# Substitutions at the Interface Between a Nanobody and the Plasmid Maintenance System Killer Protein

The target is the plasmid maintenance system killer protein from Bacteria, shown here in a sequence that may be one domain of it.

Target sequence: MDVTFRTRRLQRNFEKSERAIRQWGKDVARKYITRVTQLHAVPDFQTAGKIRAMKLHRLKGDKQGRWSIHLTGRWRLIVTEGSSEEHVVIEEVSNHYDQ

Starting design, a nanobody: QVQLQESGGGLEQPGGSLRLSCATSGVISNIVELGWYRQAPGKQRELVATFIGYSLKDYADFVEGRFTISRDNAKNTVYLQMNGLRPEDTAVYYCHAEAFNRPLGGFADYWGQGTQVTVSS

This is the structural model for those sequences.
């Protein structure tokens, strides 16, 4: 897919693993980079929805059309559909969605 | 199709060095992991070092800074520089890729044939 980042920090954390490790620790950073790389590799949201390890689903009650992707433990990667079903926007990495 | 070919194995003395190479061929535009595993006789295949995406290098704890993974994207080649070799590093070393397989609609693992590394005691 086409992958874009909401913030420059999210992009740099993907491009430079040491930055991601400093912010989220090794395990979350590994999964973040894995998930973003997988999103680059799949053609669209429909195909991403078939990848069981992602557990891709819409956040319930969300008005912004946000989707959750599993990272590890309580950590989630939050994304939105960009300009098309072939475009994903990386929005947030958070552990708040389990609480 | 993805094909992986290892080279650079051989016999070495303790404390010596080897450089393994893995040439990748075929359509490999969708690789998410590319790296090295090893298998000693009677043991399970274990991670040595891998790239996750472009930026993350993941090393097994037993590497202890002795090995360095690198890649040359222009040559579609990944390398393992092995320094400070020990007898316990004796194994078959396999190149590994995880890539999206369009016919399957999912990710698949691809393995090379392996290259023998032997470190004398």
């Amino acid at each position: 897919m086409d992958v874009t980042f909401r913030t420059r920090r999210l992009q740099r954390n993907f491009e430079k693993s040491e930055r991601a490790i400093r912010q989220w620790g090794k395990d979350v950073a590994r999964k973040y980079i894995t998930r973003v790389t997988q999103l680059h590799a799949v053609p669209d949201f429909q195909t991403a929805g078939k990848i069981r390890a992602m557990k891709l689903h819409r956040l319930k009650g969300d008005k912004q059309g946000r989707w959750s992707i599993h990272l590890t433990g309580r950590w989630r990667l939050i994304v939105t559909e960009g300009s098309s079903e072939e475009h994903v926007v990386i929005e947030e990495v958070s552990n708040h969605y389990d609480q | 199709q993805v094909q992986l070919q290892e080279s650079g194995g051989g016999l070495e003395q303790p404390g010596g060095s080897l450089r393994l190479s893995c040439a990748t061929s075929g359509v490999i535009s969708n690789i998410v992991e590319l790296g090295w595993y090893r298998q000693a006789p009677g043991k399970q295949r274990e991670l040595v070092a891998t790239f996750i995406g472009y930026s993350l290098k993941d090393y097994a704890d037993f590497v202890e800074g002795r090995f360095t993974i690198s890649r040359d994207n222009a040559k579609n080649t990944v390398y393992l520089q092995m320094n400070g070799l020990r007898p316990e590093d004796t194994a078959v070393y396999y190149c590994h890729a995880e890539a999206f397989n369009r016919p399957l609609g999912g990710f698949a693992d691809y393995w090379g044939q392996g290259t023998q590394v032997t470190v004398s005691s």

The structures and the outcomes below are all computed, the latter by scoring predicted structures at the binding interface, and nothing here has been measured. Residues are numbered sequentially along each chain.

## 1. Trial 1: p.Ile52Tyr and p.Gly105Arg

It is the pair p.Ile52Tyr and p.Gly105Arg, made in the starting design, whose consequences for binding are reported here: predicted binding worsens. In the starting design, Ile52 in CDR2 packs against Arg30 and Thr34 of the target, while Gly105 in CDR3 only grazes target Thr47 and Ile51. The variant's pose is too uncertain to show what replaces these contacts. Both new side chains are much bulkier, which may disturb a close fit, but the trial does not separate them. The starting design remains the best so far.

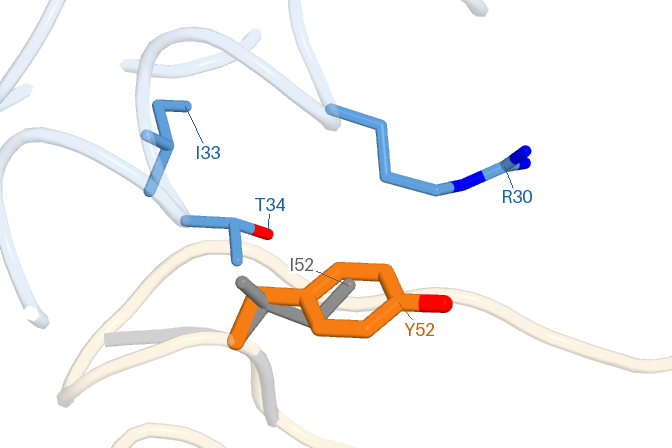
Close-up of p.Ile52Tyr laid onto the earlier design's pose, with the old side chain in gray, the new one in orange and target residues Arg30, Ile33 and Thr34 in blue. Each close-up shows one of several predicted models, with close polar atoms joined by dashes; a bond that most other predictions lack is treated as absent in the text.

## 2. Trial 2: p.Val32Leu and p.Phe107Asn

With p.Val32Leu and p.Phe107Asn, the binder likely ranks below the best design so far. Val32 in CDR1 rests on target Thr37 and Gln38. Phe107 in CDR3 covers Gln38, Ala41, Val42 and Ile51 of the target. No reliable contacts can be read for the variant. Asparagine is smaller and polar, so it probably serves the greasy part of this surface less well than phenylalanine. The share owed to Leu32 is unknown, and the starting design is kept.

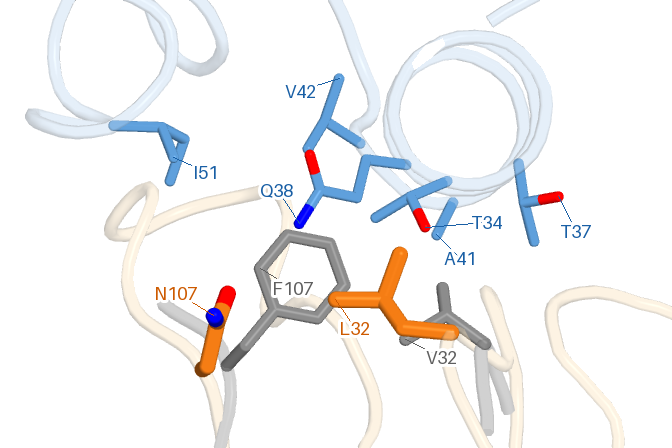
Close-up of p.Val32Leu and p.Phe107Asn laid onto the earlier design's pose, with target residues including Thr37, Gln38, Ala41, Val42 and Ile51.

## 3. Trial 3: p.Phe100Trp and p.Phe107Asn

The binder is altered by p.Phe100Trp and p.Phe107Asn. Its predicted grip on the target is thereby greatly loosened. Both residues lie in CDR3: Phe100 packs against target Ala41, Val42, Pro43 and Thr47, and Phe107 sits beside it on Gln38, Ala41, Val42 and Ile51. The model gives no trustworthy placement for either new side chain. Asn107 again puts a polar group where an aromatic ring was, a likely cost, while the larger Trp100 cannot be judged alone. The starting design stays in place.

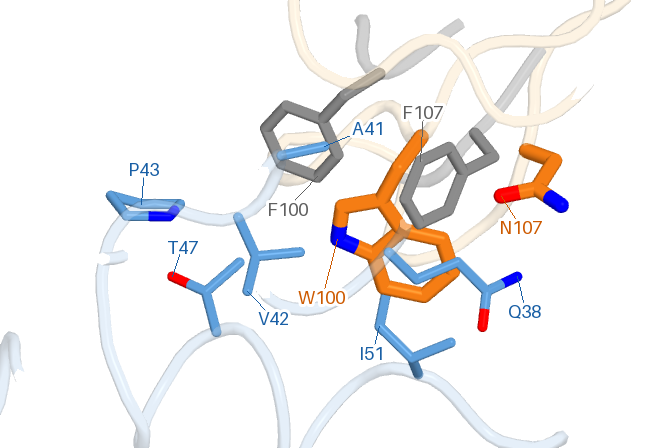
Close-up of p.Phe100Trp and p.Phe107Asn laid onto the earlier design's pose, with target residues including Ala41, Val42, Pro43, Thr47 and Ile51.

## 4. Trial 4: p.Ser55Thr and p.Phe107Pro

In terms of binding the target, p.Ser55Thr and p.Phe107Pro presumably make the binder inferior to the best design so far. Ser55 in CDR2 uses its side chain to hydrogen-bond to the backbone of target Phe14, its own backbone to hydrogen-bond to Ser17, and also touches Glu15. Phe107 fills its usual patch around target Ala41 and Val42. The new contacts are unresolved. Proline lacks the aromatic ring and is smaller, which may leave that patch poorly covered; the effect of Thr55 cannot be told apart. The starting design carries on.

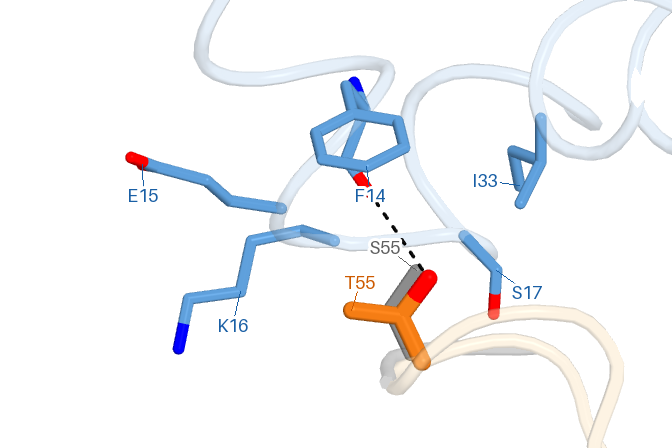
Close-up of p.Ser55Thr, with target residues Phe14, Glu15, Lys16, Ser17 and Ile33.

## 5. Trial 5: p.Gly53Glu and p.Leu56Ile

The p.Gly53Glu and p.Leu56Ile variant, modelled in complex with the target, is seemingly a much weaker binder. Both changes fall in CDR2. Gly53 makes only slight contact with target Thr37, whereas Leu56 packs against Ser17, Arg30 and Ile33 of the target. What the new residues touch is unclear. Glu53 brings size and charge to a position that had no side chain, a plausible source of trouble, though Ile56 may contribute too. The starting design remains the best so far.

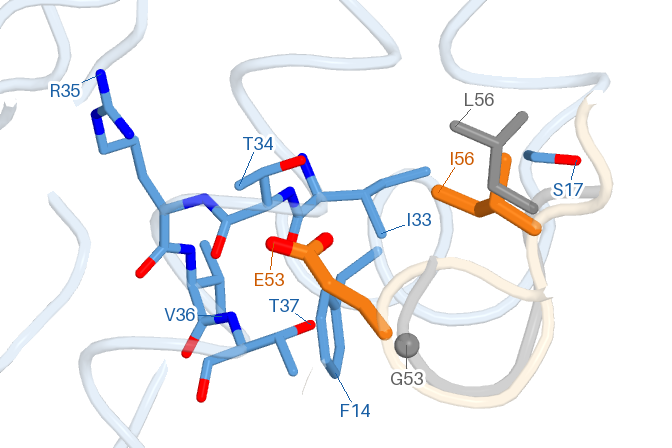
Close-up of p.Gly53Glu and p.Leu56Ile laid onto the earlier design's pose, with target residues including Ser17, Ile33, Thr34 and Thr37.

## 6. Trial 6: p.Asp58Thr and p.Phe100Leu

It is the pair p.Asp58Thr and p.Phe100Leu whose consequences for binding are reported here: predicted binding worsens greatly. Asp58 in CDR2 forms a salt bridge with target Arg30, and Phe100 in CDR3 packs against Ala41, Val42, Pro43 and Thr47. The variant's own contacts cannot be read with confidence. Threonine carries no charge, so it cannot form the salt bridge, and this probably accounts for part of the loss. The starting design is retained.

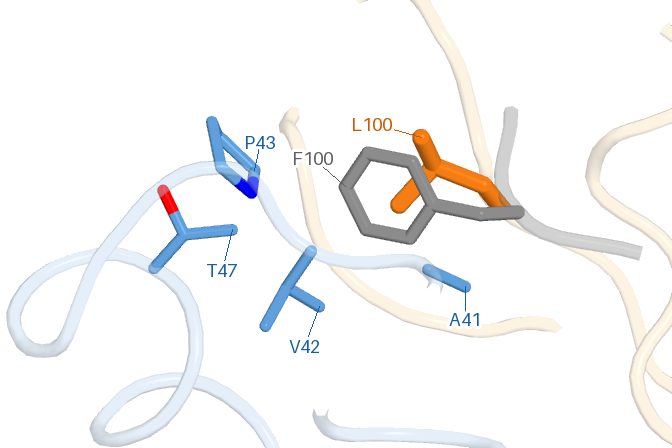
Close-up of p.Phe100Leu, with target residues Ala41, Val42, Pro43 and Thr47.

## 7. Trial 7: p.Ser55Asn and p.Leu56Gln

With p.Ser55Asn and p.Leu56Gln, the binder likely ranks below the best design so far. These neighbours in CDR2 do different work: Ser55 hydrogen-bonds to target Phe14 and Ser17, and Leu56 packs against Ser17, Arg30 and Ile33. The replacement contacts are not settled by the model. Glutamine is polar where leucine is greasy, which may weaken the packing near target Ile33, but Asn55 could equally be involved. The starting design goes forward.

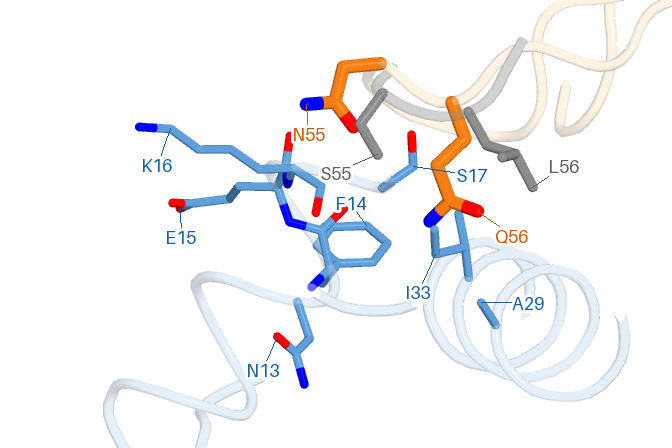
Close-up of p.Ser55Asn and p.Leu56Gln laid onto the earlier design's pose, with target residues including Phe14, Glu15, Ser17 and Ile33.

## 8. Trial 8: p.Asn30Asp and p.Ile52Ala

The binder is altered by p.Asn30Asp and p.Ile52Ala. Its predicted grip on the target is thereby loosened. Asn30 in CDR1 has only a light touch on target Ala41, while Ile52 packs against Arg30 and Thr34. The variant's pose is not firm enough to compare. Alanine is much smaller than isoleucine and probably buries less of the target, although Asp30 cannot be cleared of blame. The starting design is still the best so far.

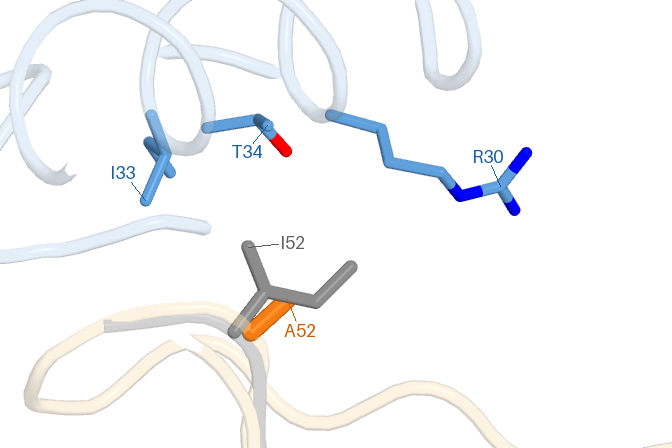
Close-up of p.Ile52Ala laid onto the earlier design's pose, with target residues Arg30, Ile33 and Thr34.

## 9. Trial 9: p.Phe100Leu

In terms of binding the target, p.Phe100Leu presumably makes the binder inferior to the best design so far. Here the substitution stands alone, so the loss belongs to it. Phe100 packs against target Ala41, Val42, Pro43 and Thr47; the contacts of Leu100 are uncertain. Leucine is greasy but smaller and not aromatic, so it likely covers this patch less fully. The loss is smaller than when p.Asp58Thr came along, which suggests that Asp58 matters as well. The starting design is kept.

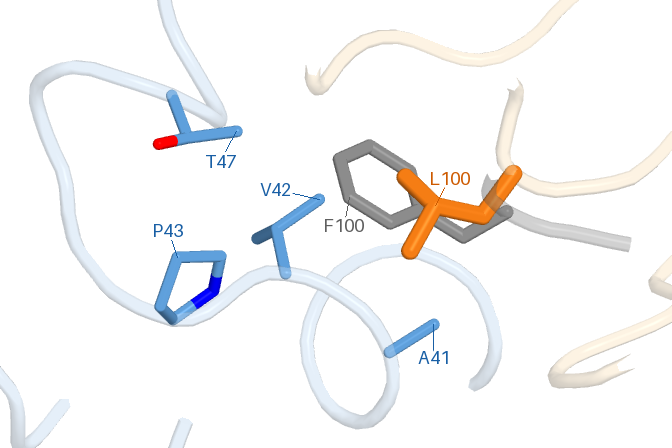
Close-up of p.Phe100Leu as a single substitution, with target residues Ala41, Val42, Pro43 and Thr47.

## 10. Trial 10: p.Ser55Arg and p.Leu56Ile

The p.Ser55Arg and p.Leu56Ile variant, modelled in complex with the target, is seemingly a much weaker binder. Ser55 hydrogen-bonds to target Phe14 and Ser17, and Leu56 packs against Ser17, Arg30 and Ile33. The new arrangement is not resolved. Arginine is far larger than serine and may not fit where the small residue sat; Ile56 remains a second suspect. The starting design stays the reference.

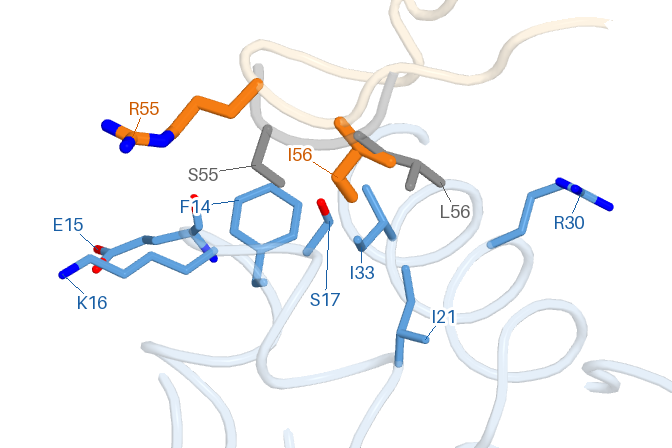
Close-up of p.Ser55Arg and p.Leu56Ile laid onto the earlier design's pose, with target residues including Phe14, Glu15, Ser17, Arg30 and Ile33.

## 11. Trial 11: p.Asp58Glu

It is p.Asp58Glu whose consequences for binding are reported here: predicted binding improves. Asp58 holds target Arg30 through a salt bridge. Glu58 keeps that salt bridge and also packs against the same arginine. The negative charge is unchanged and the side chain is longer, which probably allows the added contact. As the only change, it earns the gain, and the variant becomes the best design so far.

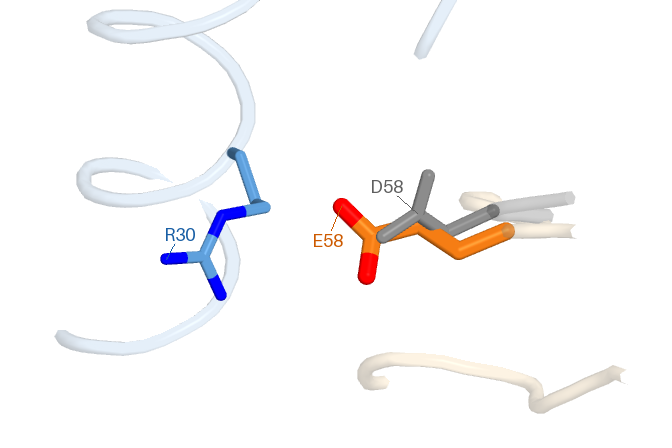
Close-up of p.Asp58Glu, with target residue Arg30.

## 12. Trial 12: p.Tyr54Ile and p.Gly105Glu

With p.Tyr54Ile and p.Gly105Glu, added to Glu58, the binder likely ranks above the best design so far. Neither original residue has a steady contact with the target. Ile54 in CDR2 gains just a faint one with Phe14, whereas Glu105 in CDR3 packs against Lys50 and forms a salt bridge with it. Opposite charges make Glu105 the likelier contributor, though the two are not tested apart. Nearby, the side chain of Ser55 gains a hydrogen bond to the backbone of target Glu15, while its backbone loses the one to Ser17. Both substitutions are carried forward.

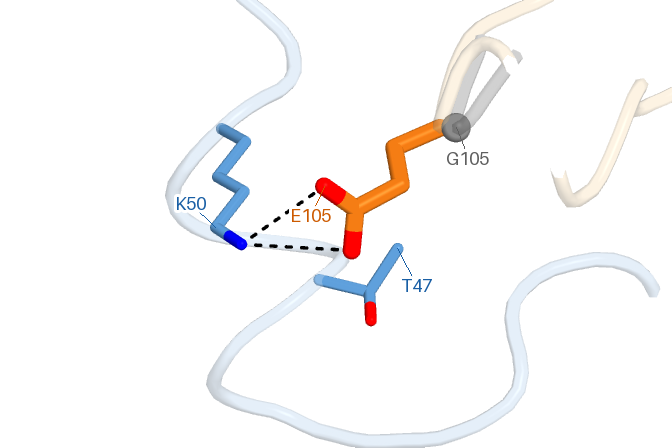
Close-up of p.Gly105Glu, with target residues Thr47 and Lys50.

## 13. Trial 13: p.Ser55Leu and p.Arg102Phe

The binder is altered by p.Ser55Leu and p.Arg102Phe. Its predicted grip on the target is thereby greatly loosened. Ser55 now hydrogen-bonds through its side chain to the backbone of target Glu15 and Ser17, and Arg102 in CDR3 packs against Pro43. The variant's contacts are undetermined. Leucine's side chain cannot hydrogen-bond, a probable cost, but Phe102 is not excluded as a cause. The design from trial 12 remains the best so far.

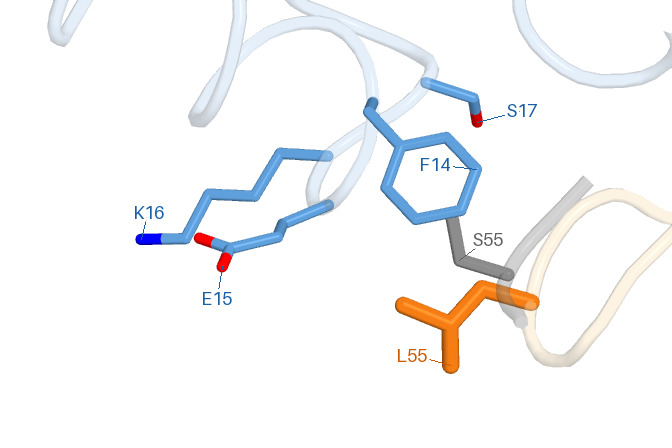
Close-up of p.Ser55Leu, with target residues Phe14, Glu15, Lys16 and Ser17.

## 14. Trial 14: p.Leu56Arg

In terms of binding the target, p.Leu56Arg presumably makes the binder far inferior to the best design so far. Leu56 packs against target Ser17, Arg30 and Ile33. No dependable pose shows where Arg56 goes, but the single change carries the whole loss. A positive charge brought close to target Arg30 is likely repelled. The design from trial 12 is kept.

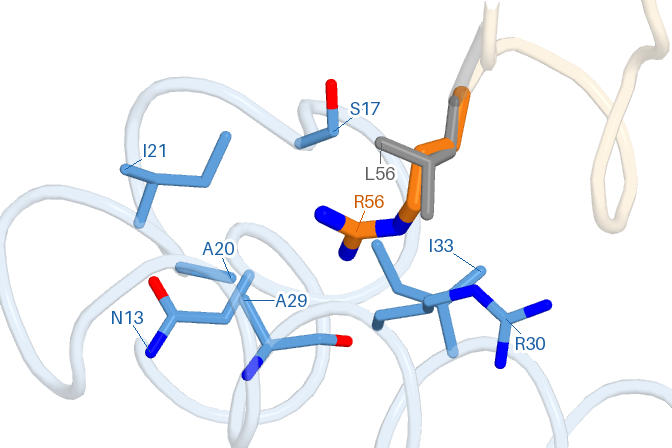
Close-up of p.Leu56Arg laid onto the earlier design's pose, with target residues including Ser17, Ile21, Arg30 and Ile33.

## 15. Trial 15: p.Asn30Ser and p.Gly106Ala

The p.Asn30Ser and p.Gly106Ala variant, modelled in complex with the target, is seemingly a stronger binder. Yet the contacts hardly differ: residue 30 in CDR1 still brushes target Ala41, and residue 106 in CDR3 still brushes Ile51. The contacts therefore do not explain the gain, and neither substitution can be credited. Both are carried forward in the new best design.

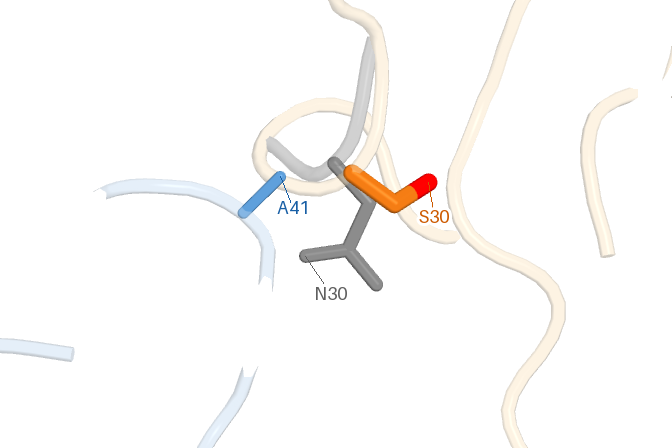
Close-up of p.Asn30Ser, with target residue Ala41.

## 16. Trial 16: p.Leu56Phe and p.Arg102Tyr

It is the pair p.Leu56Phe and p.Arg102Tyr whose consequences for binding are reported here: predicted binding improves. Phe56 keeps the contacts of Leu56 with target Ser17, Arg30 and Ile33 and adds Ile21, Lys26 and Ala29. Tyr102 still packs against Pro43, and its side chain gains a hydrogen bond to the backbone of Ala41. The larger aromatic ring at 56 plausibly covers more surface, but the pair's gain cannot be divided. Ser55 also regains its backbone hydrogen bond to Ser17, while Glu105 loses its packing on Lys50 and keeps the salt bridge. Both substitutions are retained.

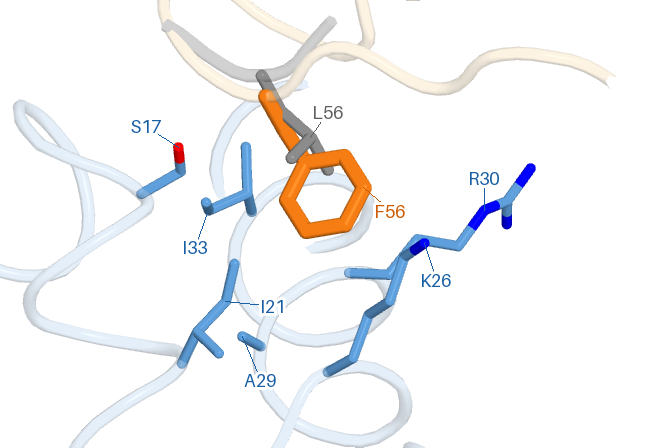
Close-up of p.Leu56Phe, with target residues Ser17, Ile21, Lys26, Ala29, Arg30 and Ile33.

## 17. The best design overall

The design from trial 16 is the best overall, and it is predicted to bind far better than the starting design. It carries p.Asn30Ser, p.Tyr54Ile, p.Leu56Phe, p.Asp58Glu, p.Arg102Tyr, p.Gly105Glu and p.Gly106Ala.

Final design: QVQLQESGGGLEQPGGSLRLSCATSGVISSIVELGWYRQAPGKQRELVATFIGISFKEYADFVEGRFTISRDNAKNTVYLQMNGLRPEDTAVYYCHAEAFNYPLEAFADYWGQGTQVTVSS

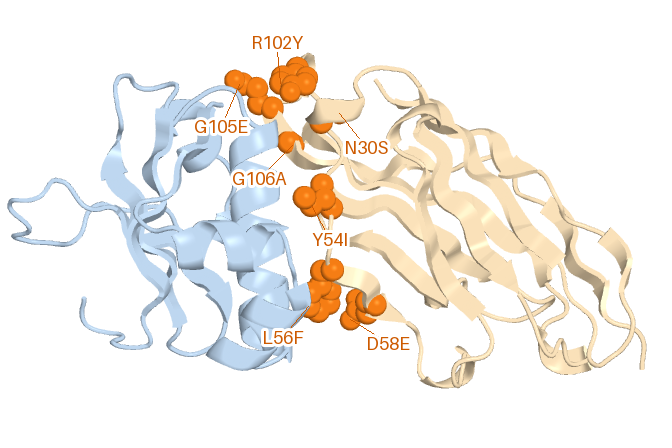
The whole final complex, with the target in pale blue, the binder in pale orange and the side chains that differ from the start as orange spheres.

## 18. What this target wants from a binder

The predictions favor greasy side chains, largely aromatic, over the target's Ala41, Val42, Pro43, Thr47 and Ile51. Phenylalanine at 100 is better than leucine when tested alone. Phenylalanine at 107 is best left in place, since asparagine and proline appear only in losing pairs. Tyrosine at 102 suits Pro43 and the backbone of Ala41, though its gain is shared with Phe56.

In CDR2, position 56 favors a large greasy residue, with phenylalanine the most promising. Arginine there is strongly disfavored, and isoleucine and glutamine occur only in losing pairs. Isoleucine at 52 and valine at 32 are safest unchanged, though no alternative was tried alone. Position 55 seems to want serine, small and able to hydrogen-bond: threonine, asparagine, arginine and leucine all accompany losses, each with a partner that may share the blame.

Charge should oppose the target's lysines and arginines. Glutamate at 58, facing Arg30, is the clearest single gain, and glutamate at 105 probably helps through Lys50. Positive charge near these residues, and bulk or charge at Gly53, are best avoided, the latter on weaker evidence.